Engineer: The target is large ribosomal subunit protein uL23 from Lacticaseibacillus casei: MEARDIILRPIVTEQSMAEMDNRKYTFEVALHATKPQVRKAVEEIFGVKVVNVNIANVRGKKKRQGRYEGMTRRRRKALIALSADSKEIKIFADEDNDKK

The starting nanobody, numbered sequentially, is: QVQLQESGGGLVQPGSSLRLSCAASGFTFEDYYMHWVRQAPGKGPEWVSIIDPENGDTNYATSVKGRFSISRDNPSKTLYLQMNSLRPEDSAVYYCAREVGYRKDPGKPPGKLYRGQGTQVTVSS

The two are predicted to dock like this:
Amino acid sequence: MEARDIILRPIVTEQSMAEMDNRKYTFEVALHATKPQVRKAVEEIFGVKVVNVNIANVRGKKKRQGRYEGMTRRRRKALIALSADSKEIKIFADEDNDKK
Amino acid sequence: QVQLQESGGGLVQPGSSLRLSCAASGFTFEDYYMHWVRQAPGKGPEWVSIIDPENGDTNYATSVKGRFSISRDNPSKTLYLQMNSLRPEDSAVYYCAREVGYRKDPGKPPGKLYRGQGTQVTVSS
């Protein structure tokens, strides 16, 4: 399974942004992803050293959309801690090889 | 090419309102989580707001909740931030940001944000 199949999107919130100062990062990951799969994927994608992975499952919640009632989707989140000697993961993708 | 262009910033007095706009192109705008992120001089980026593409849910940073409102107009591919009751602490460059998506952005790392050039908001007496 490719690293891109494991790390789905960034989780960017007030709390997750504050935790970046402590070299901790939060991603949404595949519903079947394991801690070792997440660690490997993050290290491959970002070229960093991961020391810890914590997983949280977010169950669906009842939600009303106009006259219809539905469920928010299930999500799996991973909190990644990097080693002190690892490079950081920058939030923005604007590097030399990215289009402005 | 993914492009995001913010506008609507300016110099205003405390208590004023501003509406920021973000023109998006180069991707299927309606499919993506969109954010506003701001950055004051000498500080790191500060997350402001998110809008969920699937259900339209919004959330806000504590410091702006009740004063700011994020919205989107999918036909015009435009994201908005309505900012009311502006304070000097709101002074920053405001960035419109799109998530880098798994599989939707080949060759790009998932888990980051694309941003535009930003628009300056200055709240000063």
């Amino acid at each position: 399974m490719e690293a891109r199949d494991i790390i789905l999107r960034p989780i960017v919130t007030e709390q997750s942004m504050a935790e970046m100062d402590n070299r901790k990062y939060t991603f949404e990951v595949a519903l079947h992803a394991t801690k070792p799969q997440v660690r490997k994927a993050v290290e491959e994608i970002f070229g960093v050293k991961v020391v810890n992975v914590n997983i949280a499952n977010v169950r669906g919640k009842k939600k009303r959309q106009g006259r219809y009632e539905g469920m928010t989707r299930r999500r799996r989140k991973a909190l990644i801690a990097l080693s002190a000697d690892s490079k950081e993961i920058k939030i923005f993708a604007d590097e030399d090889n990215d289009k402005k | 090419q993914v492009q995001l262009q913010e506008s609507g910033g300016g110099l205003v007095q405390p208590g004023s309102s501003l509406r920021l706009s973000c023109a998006a192109s180069g991707f299927t705008f309606e499919d993506y989580y969109m954010h506003w992120v701001r950055q004051a001089p000498g500080k790191g980026p500060e997350w402001v707001s998110i809008i969920d593409p699937e259900n339209g849910d919004t959330n806000y940073a504590t410091s702006v909740k009740g004063r700011f409102s994020i919205s989107r107009d999918n036909p015009s591919k435009t994201l908005y931030l309505q900012m009311n009751s502006l304070r000097p602490e709101d002074s920053a460059v405001y960035y419109c940001a799109r998530e880098v998506g798994y599989r939707k952005d080949p060759g790009k790392p998932p888990g980051k944000l694309y941003r535009g050039q930003g628009t300056q908001v200055t709240v000063s007496s």

Analyst: Every structure and binding effect here is computed, not measured.

Engineer: Does G101S, in the binder's CDR3, weaken or strengthen binding?

Analyst: It weakens predicted binding. Both residues only graze target L8, but nearby binder R103 loses its salt bridge to target D5, so the loop may need glycine's flexibility.

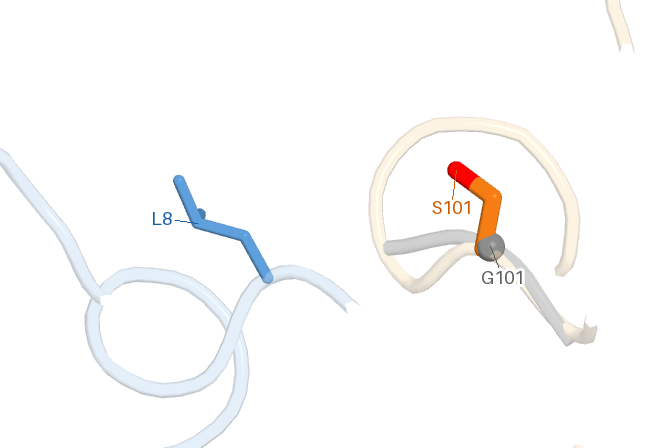
G101S beside target L8, with the old residue gray, the new orange and the target blue. In every panel, a dashed line is a polar contact in that particular model; some don't hold up in repeat predictions, and the text doesn't count them.

Engineer: Would the nanobody bind better or worse after N55H/D57Q in CDR2?

Analyst: Neither, it is predicted to be similar. Histidine gains packing and a backbone hydrogen bond with target Q65, perhaps offsetting glutamine's trade of a salt bridge with target K63 for a hydrogen bond.

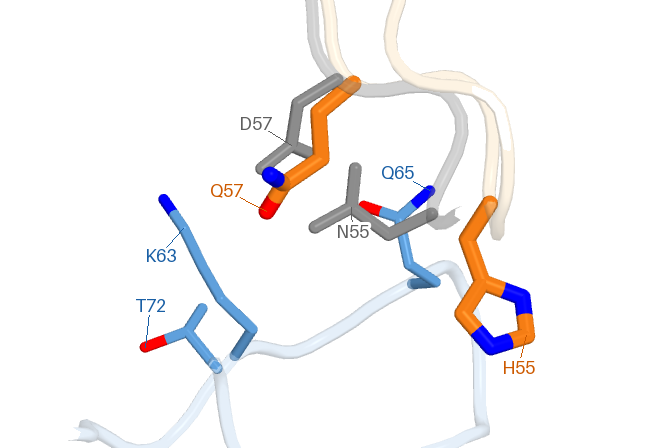
N55H/D57Q with target K63, Q65 and T72.

Engineer: If P106D/L113F in CDR3 were the only difference, would binding remain the same?

Analyst: No, predicted binding decreases. Position 106 hardly engages either way. Phenylalanine still packs against target I91 and F92, but the pose shifts and leucine's backbone bonds to target I91 and A93 disappear. Neither mutation can be blamed alone.

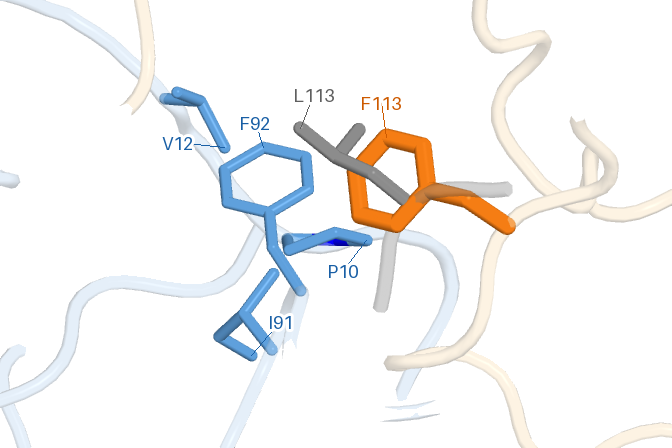
L113F among target P10, V12, I91 and F92.

Engineer: Does E54W/Y102F, spanning CDR2 and CDR3, weaken or strengthen binding?

Analyst: It weakens modelled binding. Tryptophan gives up the salt bridge to target R73 and finds no steady partner. Phenylalanine loses tyrosine's hydrogen bonds to target D5 and L8, and only brushes L8.

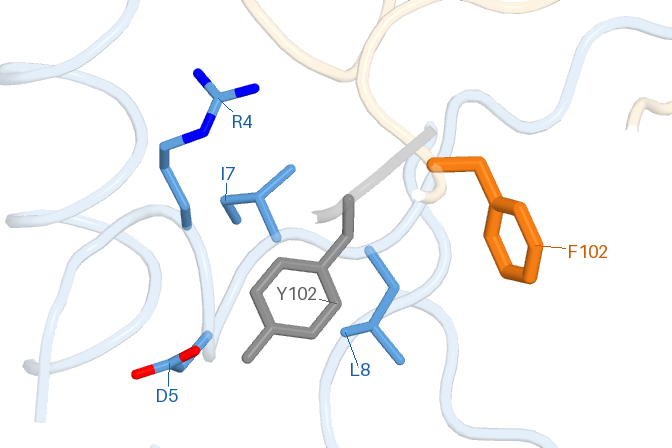
Y102F near target R4, D5, I7 and L8.

Engineer: Would binding be better or worse after Y102F alone?

Analyst: Worse, the predictions say. In a shifted pose, the ring reaches target I7, P10, I45 and F46 but no longer bonds to D5 or L8. The extra packing apparently doesn't compensate.

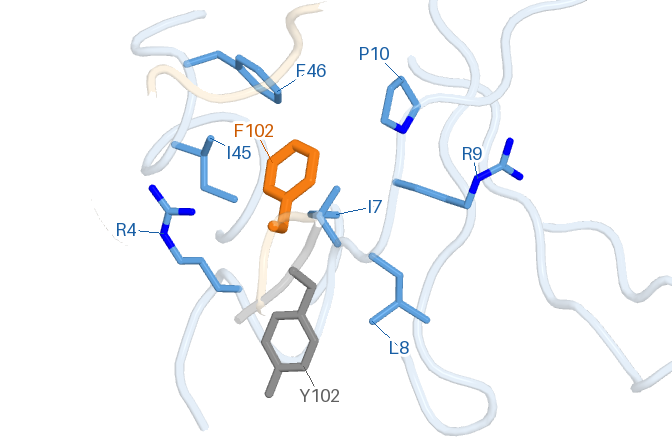
Y102F with target R4, I7, P10, I45 and F46.

Engineer: With only E99M in CDR3, would binding remain the same?

Analyst: No, computed binding falls sharply. Methionine lies against target R9 and P10 but cannot form glutamate's salt bridge with R9, suggesting that charge matters in this pose.

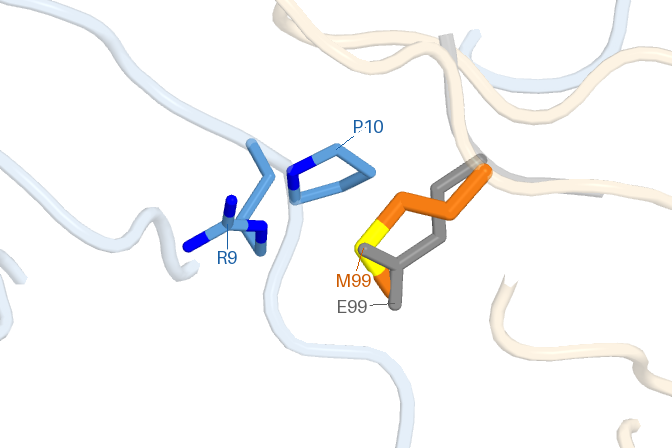
E99M beside target R9 and P10.

Engineer: Does Y33W in CDR1 weaken or strengthen binding?

Analyst: It weakens predicted binding. Tryptophan keeps the packing against target R9 but loses the hydrogen bond to target R73, plausibly because it lacks tyrosine's hydroxyl.

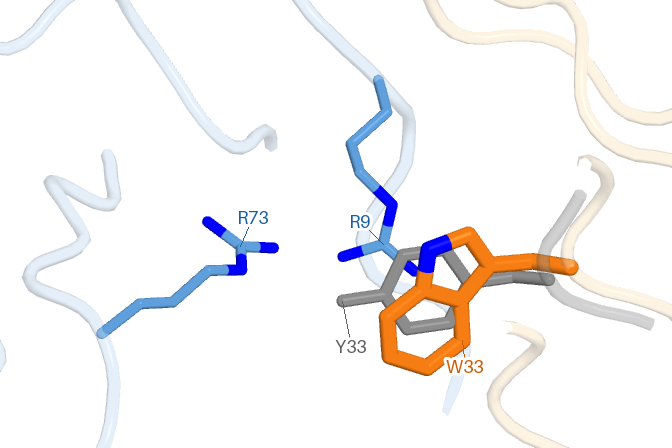
Y33W with target R9 and R73.

Engineer: Would the nanobody bind better or worse after H35Y in CDR1?

Analyst: Neither, expected binding is similar. Either ring rests on target V12, and the pose shifts, trading contacts elsewhere.

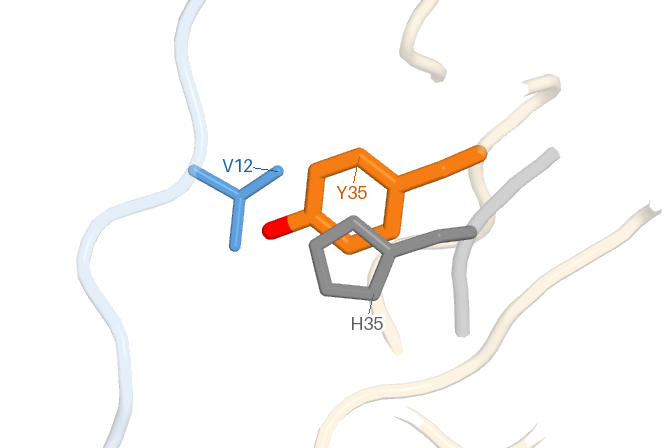
H35Y beside target V12.

Engineer: If E99I/P109R in CDR3 were the only difference, would binding hold?

Analyst: No, predicted binding drops greatly. Isoleucine cannot keep the salt bridge to target R9, and arginine replaces a proline skimming target I45 and F46. The new pose is too uncertain to explain more.

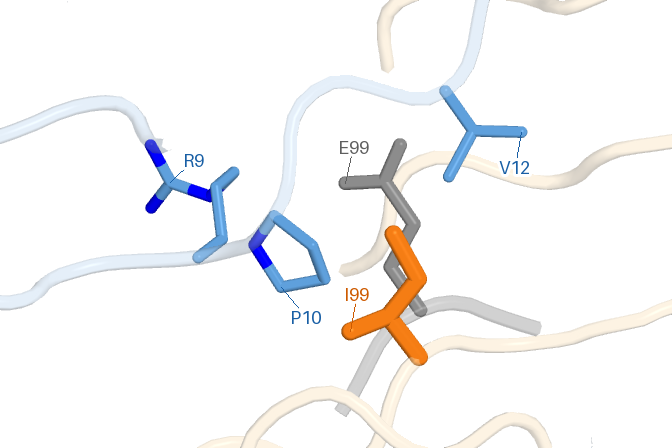
E99I with target R9, P10 and V12.

Engineer: Does E99V/G111H, also in CDR3, weaken or strengthen binding?

Analyst: Neither, modelled binding is steady. Valine forfeits the bridge to target R9, while histidine settles against target I45 and F46. That packing, or the accompanying shift in pose, may compensate.

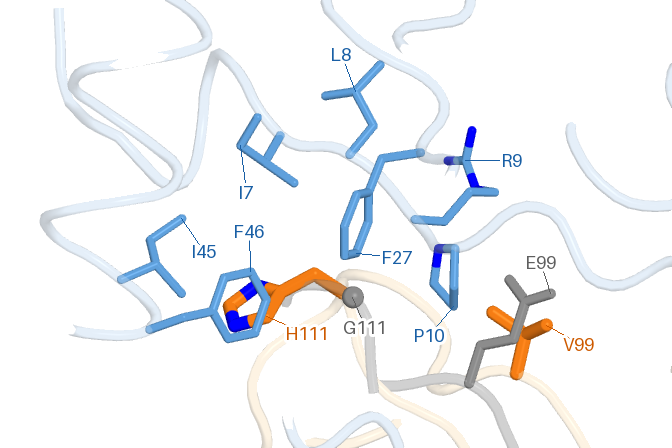
E99V/G111H near target R9, P10, I45 and F46.

Engineer: Would binding be better or worse after G111Y?

Analyst: Better, as predicted, and it replaces the starting design as the incumbent. Glycine skims target R9, P10, F27 and F46, while tyrosine merely grazes F46, so these contacts don't explain the gain.

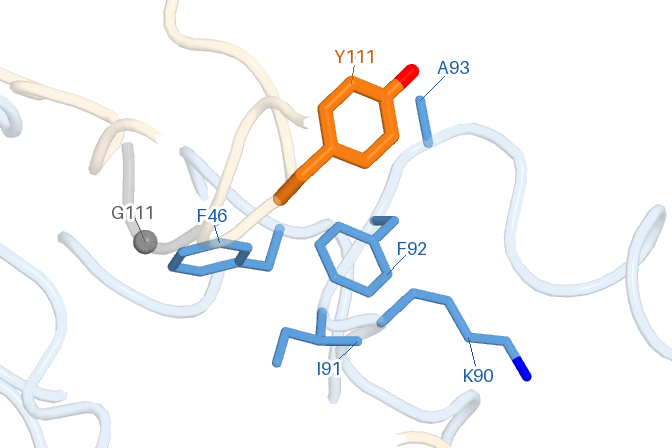
G111Y near target F46, I91 and F92, with the old binder laid onto the new pose.

Engineer: If Y102E/Y111F were the only difference from this incumbent, would binding remain the same?

Analyst: No, computed binding decreases. Glutamate sits closer against target R4, and phenylalanine spreads across target I7 through P10, F27, I45 and F46. Binder R115 loses its salt bridge to target D94, but the cause remains unclear.

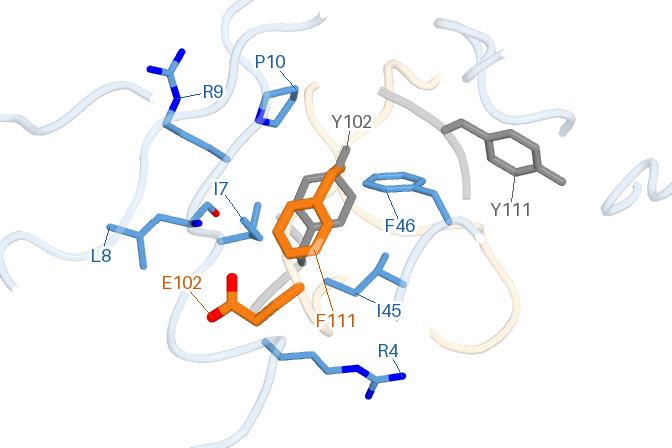
Y102E/Y111F near target R4, I7, I45 and F46, with the old binder laid onto the new pose.

Engineer: Does N55W weaken or strengthen binding?

Analyst: It slightly strengthens predicted binding and is carried forward. Asparagine scarcely reaches target K63, whereas tryptophan covers target K63, Q65, G70 and T72. Its broad ring probably suits this stretch of strand and loop.

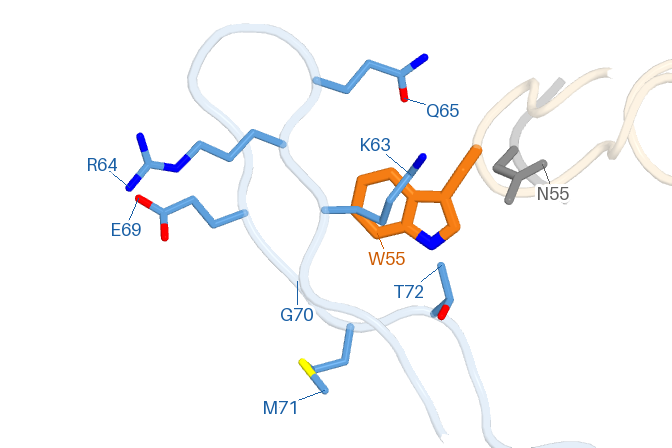
N55W with target K63, Q65, G70 and T72.

Engineer: Would the nanobody bind better or worse after Y33E/E99W?

Analyst: Worse, by prediction. The salt bridge to target R9 passes from binder position 99 to 33, with tryptophan against target R9 and P10. However, binder positions 33 and 54 both lose their bonds to target R73, a possible cost.

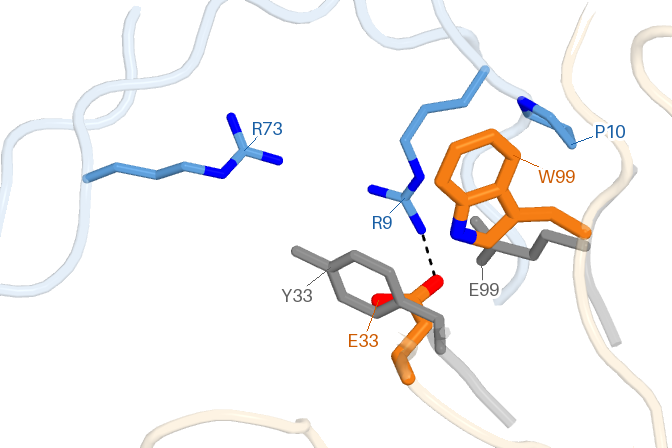
Y33E/E99W with target R9, P10 and R73.

Engineer: With only Y33N/Y111G, would binding remain the same?

Analyst: No, modelled binding falls steeply. Asparagine loses hold of target R9 and R73. In this incumbent's model, binder Y111 bonds to the target's I7 backbone and covers the patch around P10, F27 and F46, which glycine hardly reaches. Both losses may contribute.

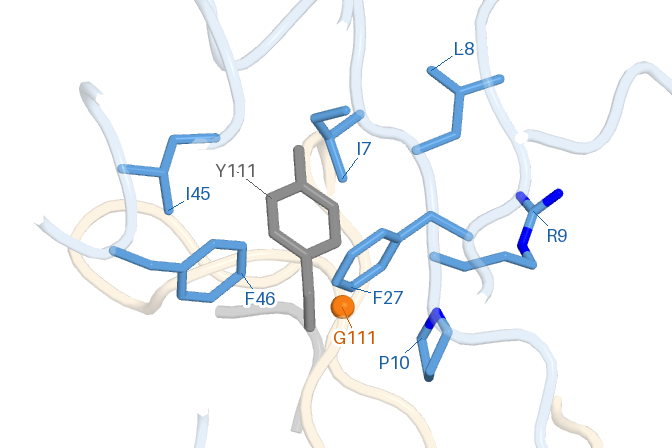
Y111G with target I7, P10, F27 and F46.

Engineer: Does P109G/K112L in CDR3 weaken or strengthen binding?

Analyst: It strengthens predicted binding, and both mutations join the incumbent. Glycine gives up proline's contact with target A93. Lysine lies along target F46 and K90 through A93, whereas leucine nestles among target P10, M20, F27, I89 and I91, pairing its backbone with K90 and I91. That nonpolar pocket plausibly prefers leucine, and glycine may help the loop adjust, but their effects aren't separated.

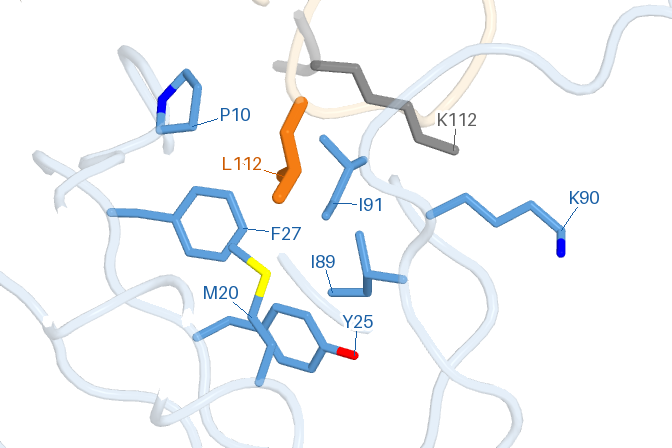
K112L among target P10, M20, F27, I89 and I91.

Engineer: Would binding be better or worse after Y102I?

Analyst: Slightly worse, the predictions suggest. Tyrosine now packs widely, including against target P10, F27 and F46, and makes backbone hydrogen bonds with target R4 and L8. The smaller isoleucine contacts only target I7 and I45.

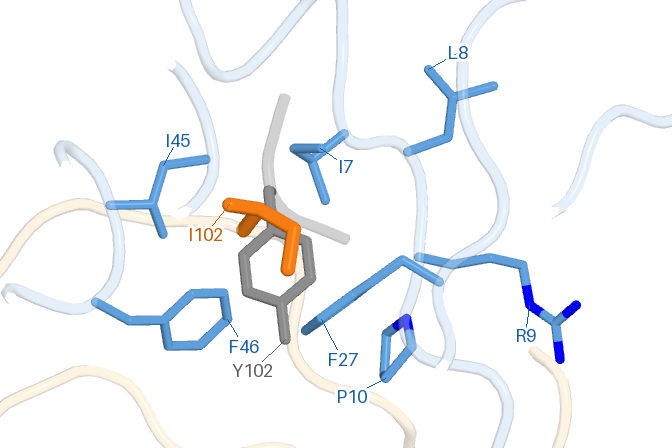
Y102I near target I7, L8, I45 and F46.

Engineer: If Y102Q/Y111F were the only difference, would binding remain the same?

Analyst: Yes, predicted binding is about the same, and the incumbent stays. Glutamine meets target R4, I7 and I45 without tyrosine's backbone bonds. At 111, phenylalanine keeps the current packing against target F92 and A93 but loses a hydrogen bond to target D98. New bonds from binder Y33 and D52 to target R75 may compensate.

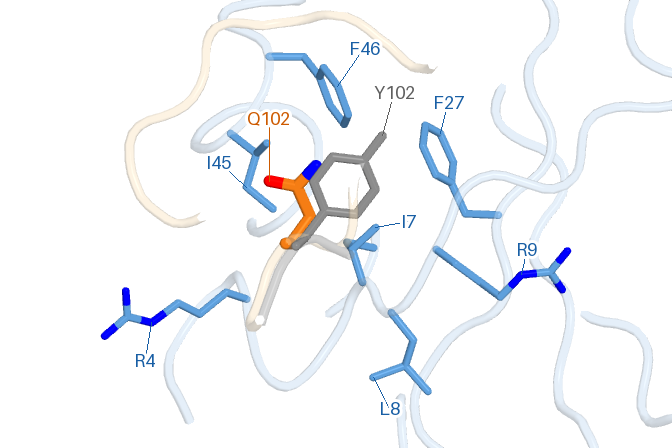
Y102Q near target R4, I7, L8 and I45.

Engineer: Which design is best overall?

Analyst: The one carrying N55W/P109G/G111Y/K112L, predicted to bind far better than the start, with a confidently modelled interface: QVQLQESGGGLVQPGSSLRLSCAASGFTFEDYYMHWVRQAPGKGPEWVSIIDPEWGDTNYATSVKGRFSISRDNPSKTLYLQMNSLRPEDSAVYYCAREVGYRKDPGKGPYLLYRGQGTQVTVSS

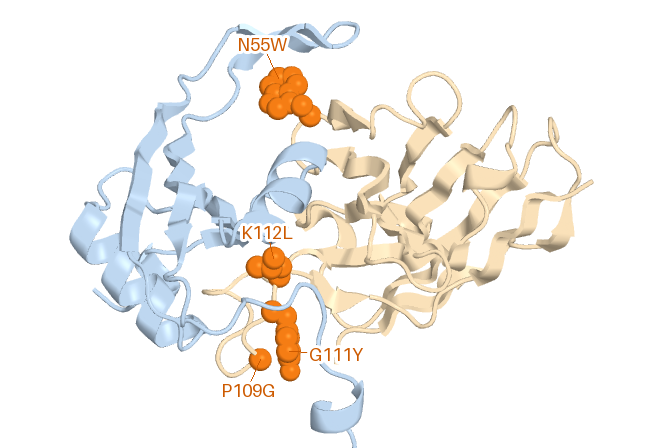
The final complex, with the target pale blue, the binder pale orange and the mutated side chains as orange spheres.

Engineer: What does this target want from a binder?

Analyst: The predictions favor a nonpolar core with polar partners around it. Binder L112 and L113 cover the target's P10, V12, F27, I91 and F92 while pairing with its backbone, supported by framework V37, P45 and W47. Tyrosine is favored over glycine at binder 111, though its placement varies, and tryptophan at 55 adds a little.

Around that core, binder E99, E54 and D57 meet target R9, R73 and K63, binder R103 meets target D5, and binder Y33 hydrogen-bonds to target R9 and R73. Tyrosine at binder 102 fares better than phenylalanine or isoleucine, though glutamine is tolerated alongside Y111F.

The predictions discourage replacing binder Y33, putting serine at 101, or disturbing backbone pairing at 113. They also disfavor removing the acid at 99, which breaks even only alongside G111H in a shifted pose. Added packing is no assurance of better predicted binding when polar bonds are lost.